Designing an antibody against an actinomycete primase/polymerase domain

The target, a DNA primase/polymerase bifunctional N-terminal domain-containing protein from Actinomycetes: MPNWVCADGKRPIQVDGSPASSTMPSTWSSFAEVLASNAGDGYGFMLGHGSGIGCHDLDNAFNDAGRLEPWAVDVLAAIESPIFAEVSQSGRGLHVFVHAVEVRGFRRSMPNGGGHEFYSRGRFIRTTGNVWSWF

The starting antibody Fv, heavy and light variable domains: VH: DVQLKQSGPGLVQPSQSLSITCTVSGFSLANNVIHWVRQSPGKGLEWLGVIELDDKKYYNAAFISRLTISKDNSKSQVFFKMNSLQANDTGIYYCGRLAKVGKNSYWGQGTSVTVSS VL: DIQMTQTTSSLSASLGDRVTISCRASQDLDNYVNWYQQKPDGTVKLLIYYADRLGSGVPSRFSGSGSGTDYSLTISNLEQEDIATYFCQQGYSKQSTFGGGTKLEIK

Structure prediction before any mutation:
């Protein structure tokens, strides 16, 4: 699946270190190619272009005590079959990947400075590999 | 369509080992974890342990010296092994996809275990 | 570890009654409490998650309430199929714990 990029923090970059774009698939690479690259400090995933993958982005889902906010509990409870979930780079958010057709995304403000976004195309997700289990 | 099916022996001799296989269908072990719980007449429901998505294992402290949980994602199976069983280990052993933050909880049918002298 | 106490081990009520089952925790759980129903055949079903959210497919006559250390499950308009044992569970820590259960019988 050629939807991978290297990352410098939250900025997508190509395997050679030049900028990548969520709207230019020619700047994307296979997973094997990004693993072989030394560019950046991590990896990211580009939604769309036939990937069949969407992402719920729960911003500020964890409070200062490291517990899920009540709104985040409700969002997570509504997701029946996640592919993969991880803690975001800030440590305060969650990325939940799902099977999805390409549709217009949404952005919702949530209590206590939270945000719930969903995208299935035209978006870069900085992956962390910090696996989050539902329990 | 979601099912957890348990297999393993129901009668165990004292000091022997208990092995139970939990076979899941309708969801993937690559992105779901399975917990183990037992029910005994004297202690009710006891959480026993879990193997996480990253293969890290968490066990109830009372069982950590004799409990091993493992899995094979390609076979959709989670394996439970407890050594050195005694009479007070008699009970019903469950595997389950427990709901911490989800609307659903799915439990296996239970494995009735009798430890006889 | 976190103790969950259900002081009522057995409860008898009539069809159509409203019953309330209590659960007390040894510390503040920040609403990380679930309620389960265990039928006489041993099958277990989630009723309530996060103290007061209704589980999938659970009839609205079940409700949860509480905060901090005190939590309750309420069954309104009791039906024959509600004959079961009811457990609270804390999901606050990785090592989860359960209450001792409350067996509900119809008289």
């Amino acid at each position: 699946m050629p939807n991978w990029v290297c990352a410098d923090g939250k900025r997508p970059i190509q395997v050679d270190g030049s900028p990548a774009s969520s709207t230019m698939p020619s700047t994307w690479s296979s997973f094997a190619e990004v693993l072989a690259s030394n560019a950046g400090d991590g990896y990211g995933f580009m939604l769309g272009h036939g990937s069949g993958i969407g992402c719920h982005d729960l911003d500020n889902a964890f409070n200062d005590a490291g517990r899920l906010e009540p709104w985040a509990v409700d969002v997570l409870a509504a997701i029946e079959s996640p592919i993969f979930a991880e803690v975001s780079q800030s440590g305060r958010g969650l990325h939940v990947f799902v099977h999805a057709v390409e549709v217009r995304g949404f952005r919702r403000s949530m209590p206590n400075g939270g945000g719930h976004e969903f995208y299935s195309r035209g978006r870069f997700i900085r992956t962390t590999g910090n696996v989050w289990s539902w329990f | 369509d979601v099912q957890l099916k348990q297999s393993g022996p129901g009668l165990v001799q004292p000091s022997q080992s208990l092995s139970i296989t939990c076979t899941v269908s309708g969801f993937s072990l690559a992105n779901n974890v399975i917990h183990w719980v037992r029910q005994s007449p004297g202690k009710g429901l006891e959480w026993l342990g879990v193997i996480e998505l990253d293969d890290k294992k968490y066990y109830n402290a009372a069982f950590i010296s004799r409990l091993t949980i493992s899995k094979d994602n390609s076979k959709s199976q989670v394996f439970f092994k407890m050594n050195s069983l005694q009479a007070n280990d008699t009970g019903i052993y469950y595997c389950g996809r427990l709901a911490k933050v989800g609307k659903n909880s799915y439990w296996g049918q239970g494995t009735s275990v009798t430890v006889s002298s | 570890d976190i103790q969950m106490t259900q002081t009522t081990s057995s409860l008898s009520a009539s069809l159509g009654d409203r019953v309330t089952i209590s659960c007390r925790a040894s510390q503040d759980l920040d609403n990380y409490v679930n309620w389960y129903q265990q039928k006489p055949d041993g099958t277990v079903k989630l009723l309530i998650y996060y103290a007061d959210r209704l589980g999938s497919g659970v009839p609205s006559r079940f409700s949860g309430s509480g905060s901090g250390t005190d939590y309750s499950l309420t069954i309104s308009n009791l039906e024959q199929e509600d004959i079961a044992t009811y457990f609270c569970q804390q999901g606050y820590s990785k090592q989860s714990t359960f209450g001792g259960g409350t067996k509900l019988e119809i008289k």

Numbering runs sequentially along each chain. Antibody residues are marked heavy or light, and unmarked residues belong to the target.

The site comprised a helix carrying Pro70, Val73, Asp74 and Ala77, its flanking loops, the strand residue Ile83, and the tail from Val131 to Phe135. The light chain faced the helix and nearby Arg67, while the heavy chain reached from the helix's end to the tail. All structures were computed, and every change in binding reflects a prediction model's assessment of the interface rather than a measurement.

The first design made light Arg53→Leu in CDR-L2, where the arginine formed a salt bridge with Asp74. Predicted affinity fell sharply, and the model could not place the antibody reliably. Leucine cannot pair with a carboxylate, so the lost bridge was the likely cause. The starting antibody remained the current lead.

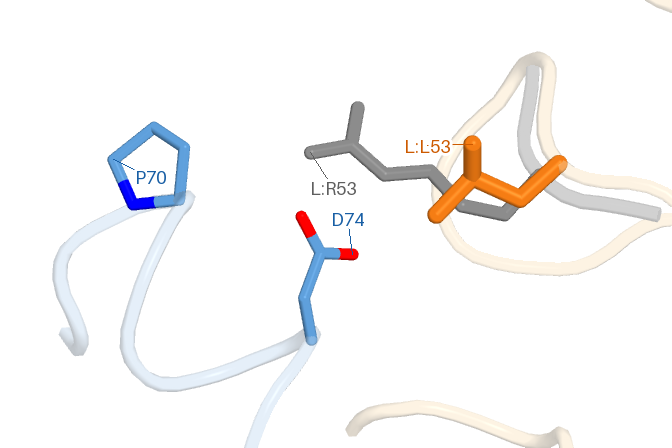
Light Arg53→Leu laid onto the earlier pose near Pro70 and Asp74, with the old side chain gray, the new one orange and target residues blue. Here and below, any dashes link polar atoms that lie close in one sampled model; some don't hold up in repeat predictions, and the text doesn't count them.

Heavy Lys100→Pro replaced a CDR-H3 residue that rested against Phe135. This design was expected to be a stronger binder and became the current lead. The proline lay against Ala77, and heavy Asn31 gained contact with Phe84. Shedding a charge beside nonpolar surface, or stiffening the loop, may have helped.

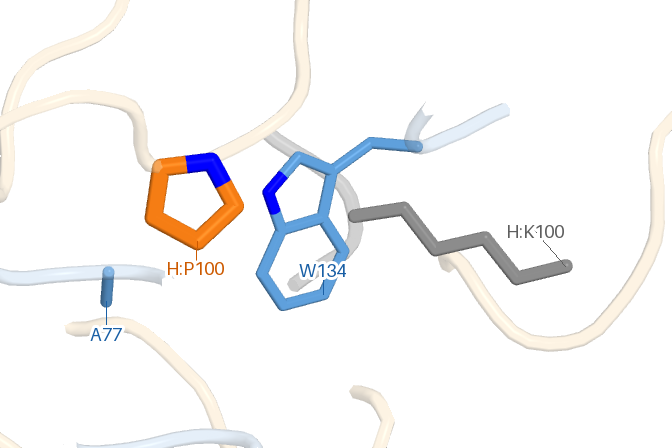
Heavy Lys100→Pro near Ala77 and Trp134, with the old binder laid onto the new pose.

Next came heavy Leu53→Val + Val101→Phe + Gly102→Lys + Lys103→Pro. Heavy Leu53, in CDR-H2, had contacted Val131 and Ser133. In CDR-H3, heavy Val101 only grazed the target, while heavy Gly102 and Lys103 made backbone hydrogen bonds to Ala77. Predicted affinity rose, and all four mutations were kept. Heavy Phe101 now met Leu68, Val73 and Trp134, heavy Lys102 lay along Trp134, and heavy Pro103 covered Ala77, while heavy Val53 made little contact. Better hydrophobic packing is a plausible explanation, though no single mutation can be credited.

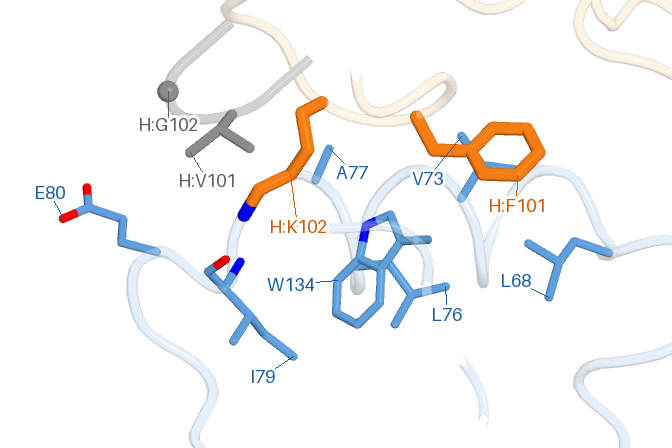
Heavy Val101→Phe + Gly102→Lys near Leu68, Val73, Ala77 and Trp134, with the old binder laid onto the new pose.

Heavy Asn32→Tyr enlarged a CDR-H1 residue that just brushed Phe135. It was predicted to be harmless but no help, and was left out. The tyrosine reached Pro82, and heavy Lys102 gained hydrogen bonds to the backbone of Leu76 and Ala77. Extra contacts evidently need not improve a design.

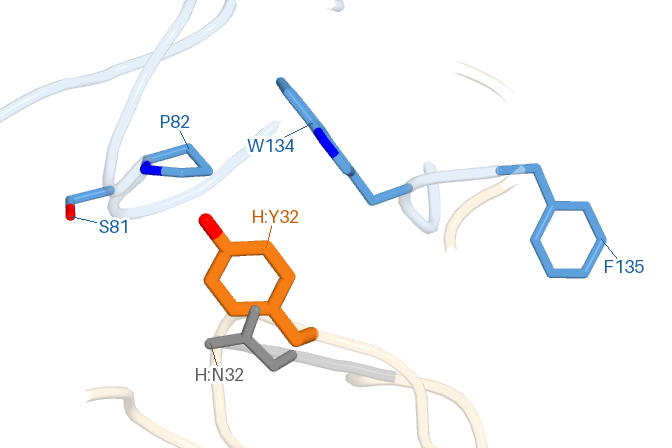
Heavy Asn32→Tyr near Pro82, Trp134 and Phe135.

Another design combined heavy Val33→Arg + Phe101→Tyr with light Arg53→Leu + Tyr92→Phe. Heavy Val33 had touched Ser133 and Phe135, heavy Phe101 occupied the hydrophobic patch, light Arg53 paired with Asp74, and light Tyr92, in CDR-L3, hydrogen-bonded to Arg67. The combination was predicted to be very harmful, gave no dependable pose and was dropped. Light Arg53→Leu, already damaging alone, could have sufficed, leaving the others unjudged.

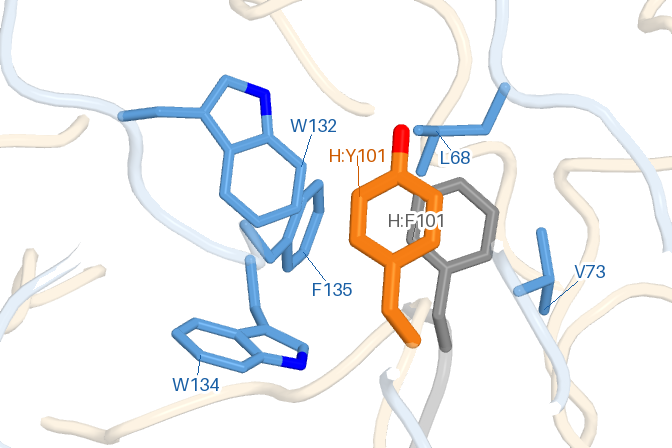
Heavy Phe101→Tyr near Leu68, Val73 and Trp134.

Light Tyr50→Ala removed a CDR-L2 ring that lay across Pro70 and Val73. A much weaker binder was expected, with no trustworthy pose, so the tyrosine stayed. A methyl group probably could not cover this nonpolar face of the helix.

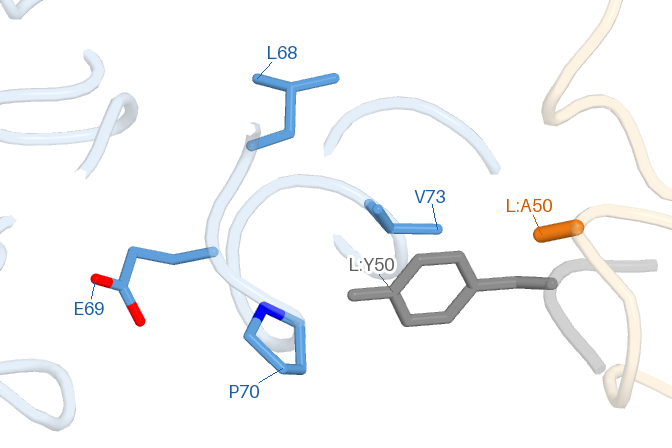
Light Tyr50→Ala near Pro70 and Val73.

Light Asp30→Tyr + Tyr32→Trp + Tyr49→Phe + Arg53→Lys followed. In CDR-L1, light Asp30 skimmed Asn63 and Arg67, while light Tyr32 leaned on Arg67 and hydrogen-bonded to the Leu68 backbone. Framework residue light Tyr49 touched Ala77, and light Arg53 bridged to Asp74. Predicted affinity fell steeply, the pose became uncertain, and the set was discarded. Three swaps looked conservative, but each altered hydrogen-bonding groups; which mattered is unresolved.

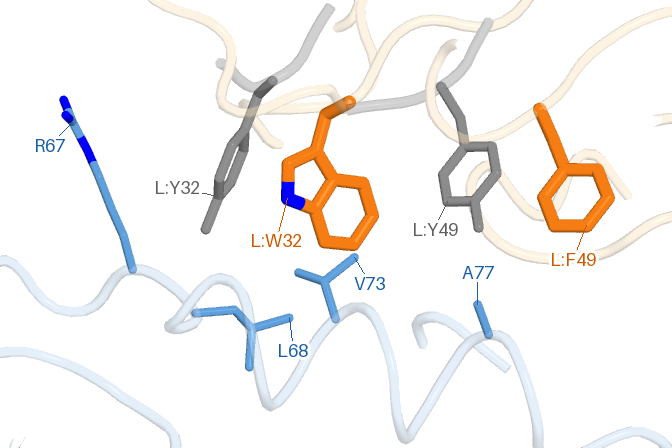
Light Tyr32→Trp + Tyr49→Phe near Arg67, Leu68 and Ala77.

Light Tyr50→Glu returned to the ring over Pro70 and Val73. This was predicted to be severely harmful, again without a reliable pose, and was rejected. Like alanine, glutamate lacks a broad nonpolar face, and nearby Asp74 may also have repelled it.

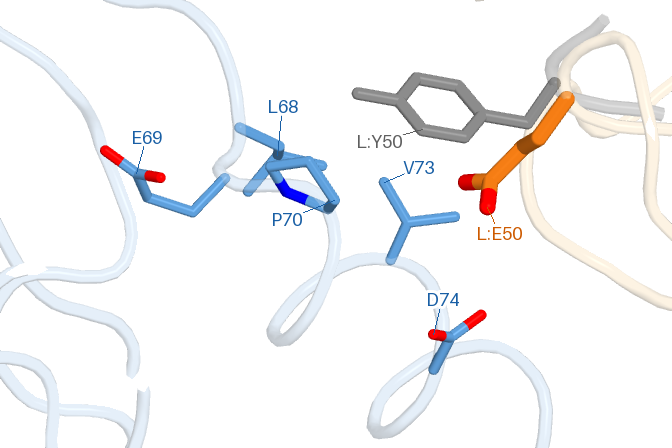
Light Tyr50→Glu laid onto the earlier pose near Pro70, Val73 and Asp74.

Heavy Glu52→Phe + Pro100→Leu were then joined with light Asp30→Glu + Tyr92→Phe. Heavy Glu52, in CDR-H2, had touched Ser133, heavy Pro100 now only skimmed Trp134, and both light residues faced Arg67. The design was expected to be a far weaker binder and was set aside. The pose shifted, both new heavy side chains settled on Phe135, and light Phe92 held no lasting contact. Losing polar partners for Ser133 and Arg67 may have contributed.

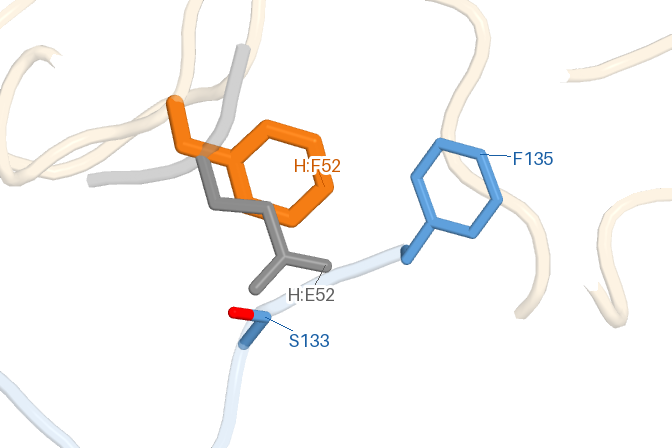
Heavy Glu52→Phe near Ser133 and Phe135.

Heavy Glu52→Asp shortened the acid beside Ser133 by one carbon. Predicted affinity rose, making this the current lead. The aspartate hydrogen-bonded to Ser133, suggesting that the shorter chain positioned its carboxylate better. Heavy Asn31 also left Ile83 for Phe84 and the backbone of Ala85 and Trp132.

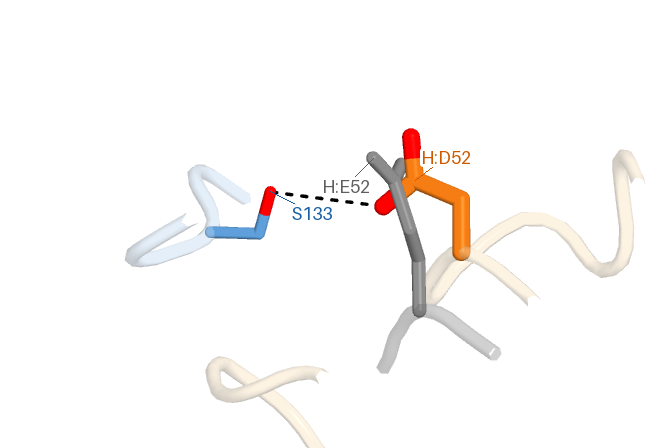
Heavy Glu52→Asp beside Ser133, with the old binder laid onto the new pose.

Heavy Asn31→Ser + light Gly91→Thr changed that CDR-H1 asparagine, which also contacted Trp134, and a CDR-L3 glycine at the fringe of Phe135. The pair was predicted to be helpful and was carried forward. Heavy Ser31 hydrogen-bonded to the Pro82 backbone and touched Ile83, whereas light Thr91 made no persistent contact. Heavy His35 and Tyr58 gained contact with Phe135, so the tail may have seated better, through either mutation or both.

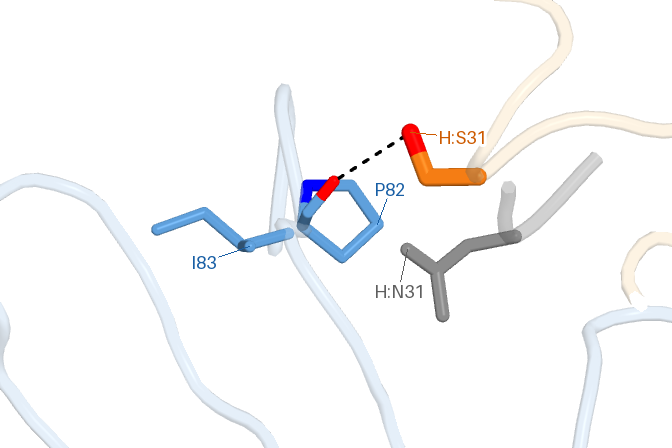
Heavy Asn31→Ser near Pro82 and Ile83, with the old binder laid onto the new pose.

Heavy Val50→Ile + Asp54→Leu altered CDR-H2 residues resting on Phe135 and Val131, respectively. Predicted affinity fell, and neither was kept. Both replacements retained those partners, while heavy Pro100 lost Trp134. The contacts offered little explanation beyond that.

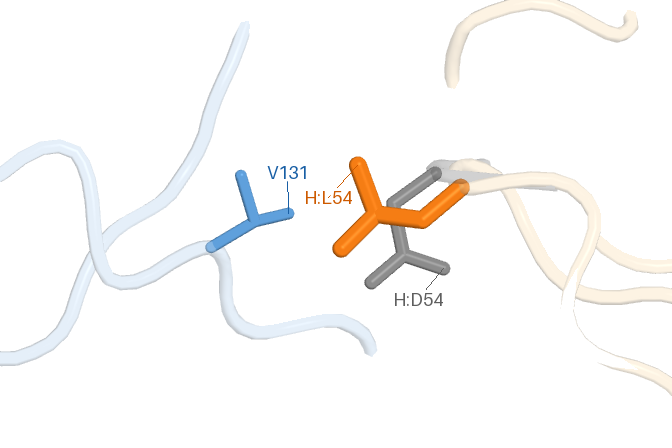
Heavy Asp54→Leu beside Val131.

Heavy Lys102→Tyr replaced a residue that lay along Trp134 and hydrogen-bonded to the Ile79 backbone. This design was expected to be a weaker binder, so the lysine remained. The tyrosine instead touched Glu80 and bonded to its backbone. A flexible, positive side chain perhaps better suited this gap between an indole ring and backbone carbonyls.

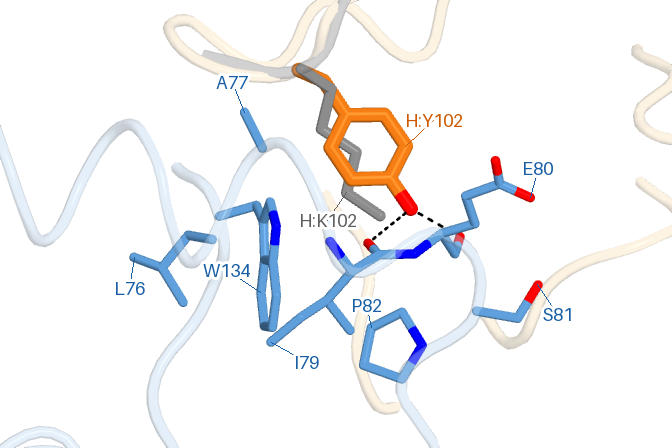
Heavy Lys102→Tyr near Ile79, Glu80 and Trp134.

In heavy Pro100→Leu + light Tyr92→Asp, the old proline contacted Trp134 and Phe135, and the tyrosine both stacked against and hydrogen-bonded to Arg67. Predicted affinity held about level, and the current lead stood. Heavy Leu100 made a backbone hydrogen bond with Phe135, and light Asp92 formed a salt bridge with Arg67. Charge pairing may have substituted for the ring, although opposing effects of the two mutations could have cancelled.

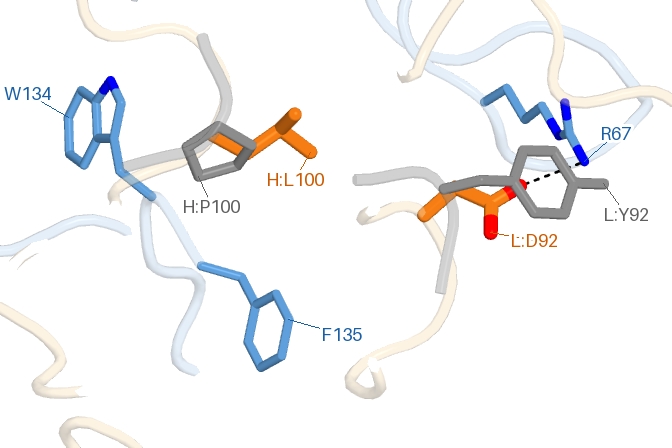
Heavy Pro100→Leu + light Tyr92→Asp near Arg67, Trp134 and Phe135.

Heavy Pro103→Ser changed the CDR-H3 residue covering Ala77. It was predicted to be highly harmful and was not adopted. The antibody took a different pose, with the serine making no consistent contact. Proline probably supplied both nonpolar contact and a shape that this remodelled loop needed.

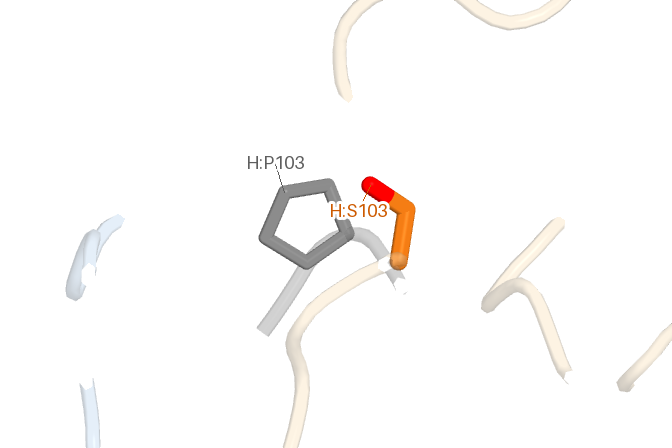
Heavy Pro103→Ser, with the old binder laid onto the new pose.

Heavy Val33→Ile + Asp52→Thr + Tyr58→Leu were combined with light Tyr92→Thr. Heavy Val33 had only brushed the tail, but heavy Asp52 bonded to Ser133, heavy Tyr58 flanked Phe135, and light Tyr92 held Arg67. Predicted affinity fell drastically, no credible pose emerged, and the design was dropped. Disturbing several anchors together was the likely cause, with the blame unassignable.

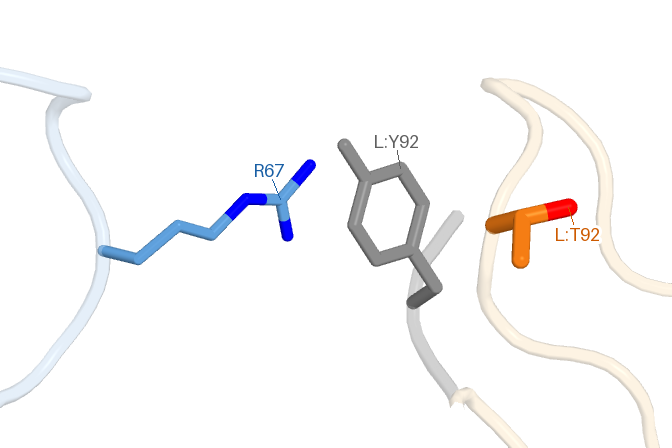
Light Tyr92→Thr laid onto the earlier pose beside Arg67.

Light Tyr92→Arg changed that same partner of Arg67 on its own. A far weaker binder was expected, and the current lead was retained. The new arginine still touched Arg67, bringing positive charges together. Repulsion would fit both this result and the apparent tolerance of aspartate.

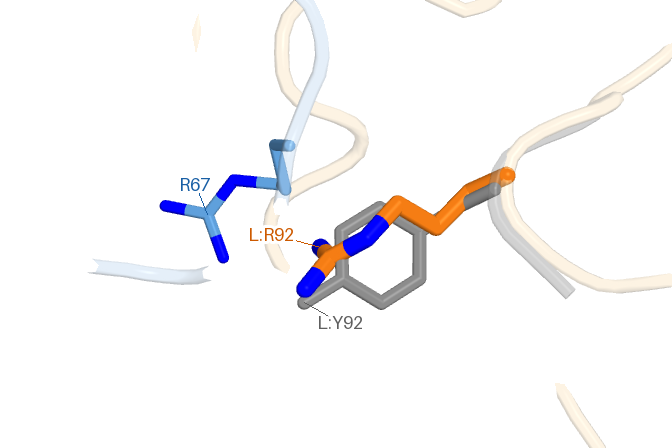
Light Tyr92→Arg beside Arg67.

The best design carried heavy Asn31→Ser + Glu52→Asp + Leu53→Val + Lys100→Pro + Val101→Phe + Gly102→Lys + Lys103→Pro, with light Gly91→Thr. It was expected to be a far stronger binder than the starting antibody, and its interface was modelled with confidence.

Its sequence: VH: DVQLKQSGPGLVQPSQSLSITCTVSGFSLASNVIHWVRQSPGKGLEWLGVIDVDDKKYYNAAFISRLTISKDNSKSQVFFKMNSLQANDTGIYYCGRLAPFKPNSYWGQGTSVTVSS VL: DIQMTQTTSSLSASLGDRVTISCRASQDLDNYVNWYQQKPDGTVKLLIYYADRLGSGVPSRFSGSGSGTDYSLTISNLEQEDIATYFCQQTYSKQSTFGGGTKLEIK

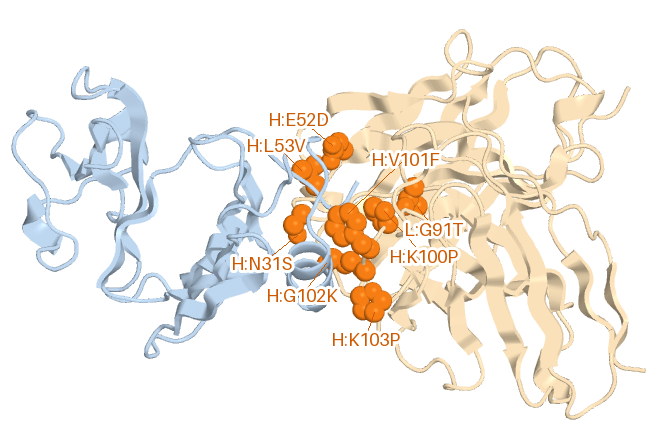
The final complex, with the target pale blue, the binder pale orange and side chains that differ from the start as orange spheres.

Against this target, the predictions favor a light chain that keeps arginine at 53 for Asp74 and tyrosine at 50 over Pro70 and Val73. Opposite Arg67, they favor tyrosine at light 92, with aspartate a possible alternative.

In the heavy chain, they favor aspartate at 52 for Ser133 and a CDR-H3 with prolines at 100 and 103 and lysine at 102, covering Ala77 and Trp134. Phenylalanine at heavy 101 against Leu68 and Val73, and serine at heavy 31 beside Pro82, belonged to favored combinations but were never isolated. Phe135 sat among largely aromatic and nonpolar neighbors, including heavy His35, Trp47, Val50 and Tyr58.

The predictions argue against losing the Asp74 salt bridge, putting a small or acidic residue at light 50, placing positive charge at light 92, or relaxing heavy Pro103 to serine. Nor did they reward bulk for its own sake at heavy 32, 102, or 50 and 54 together.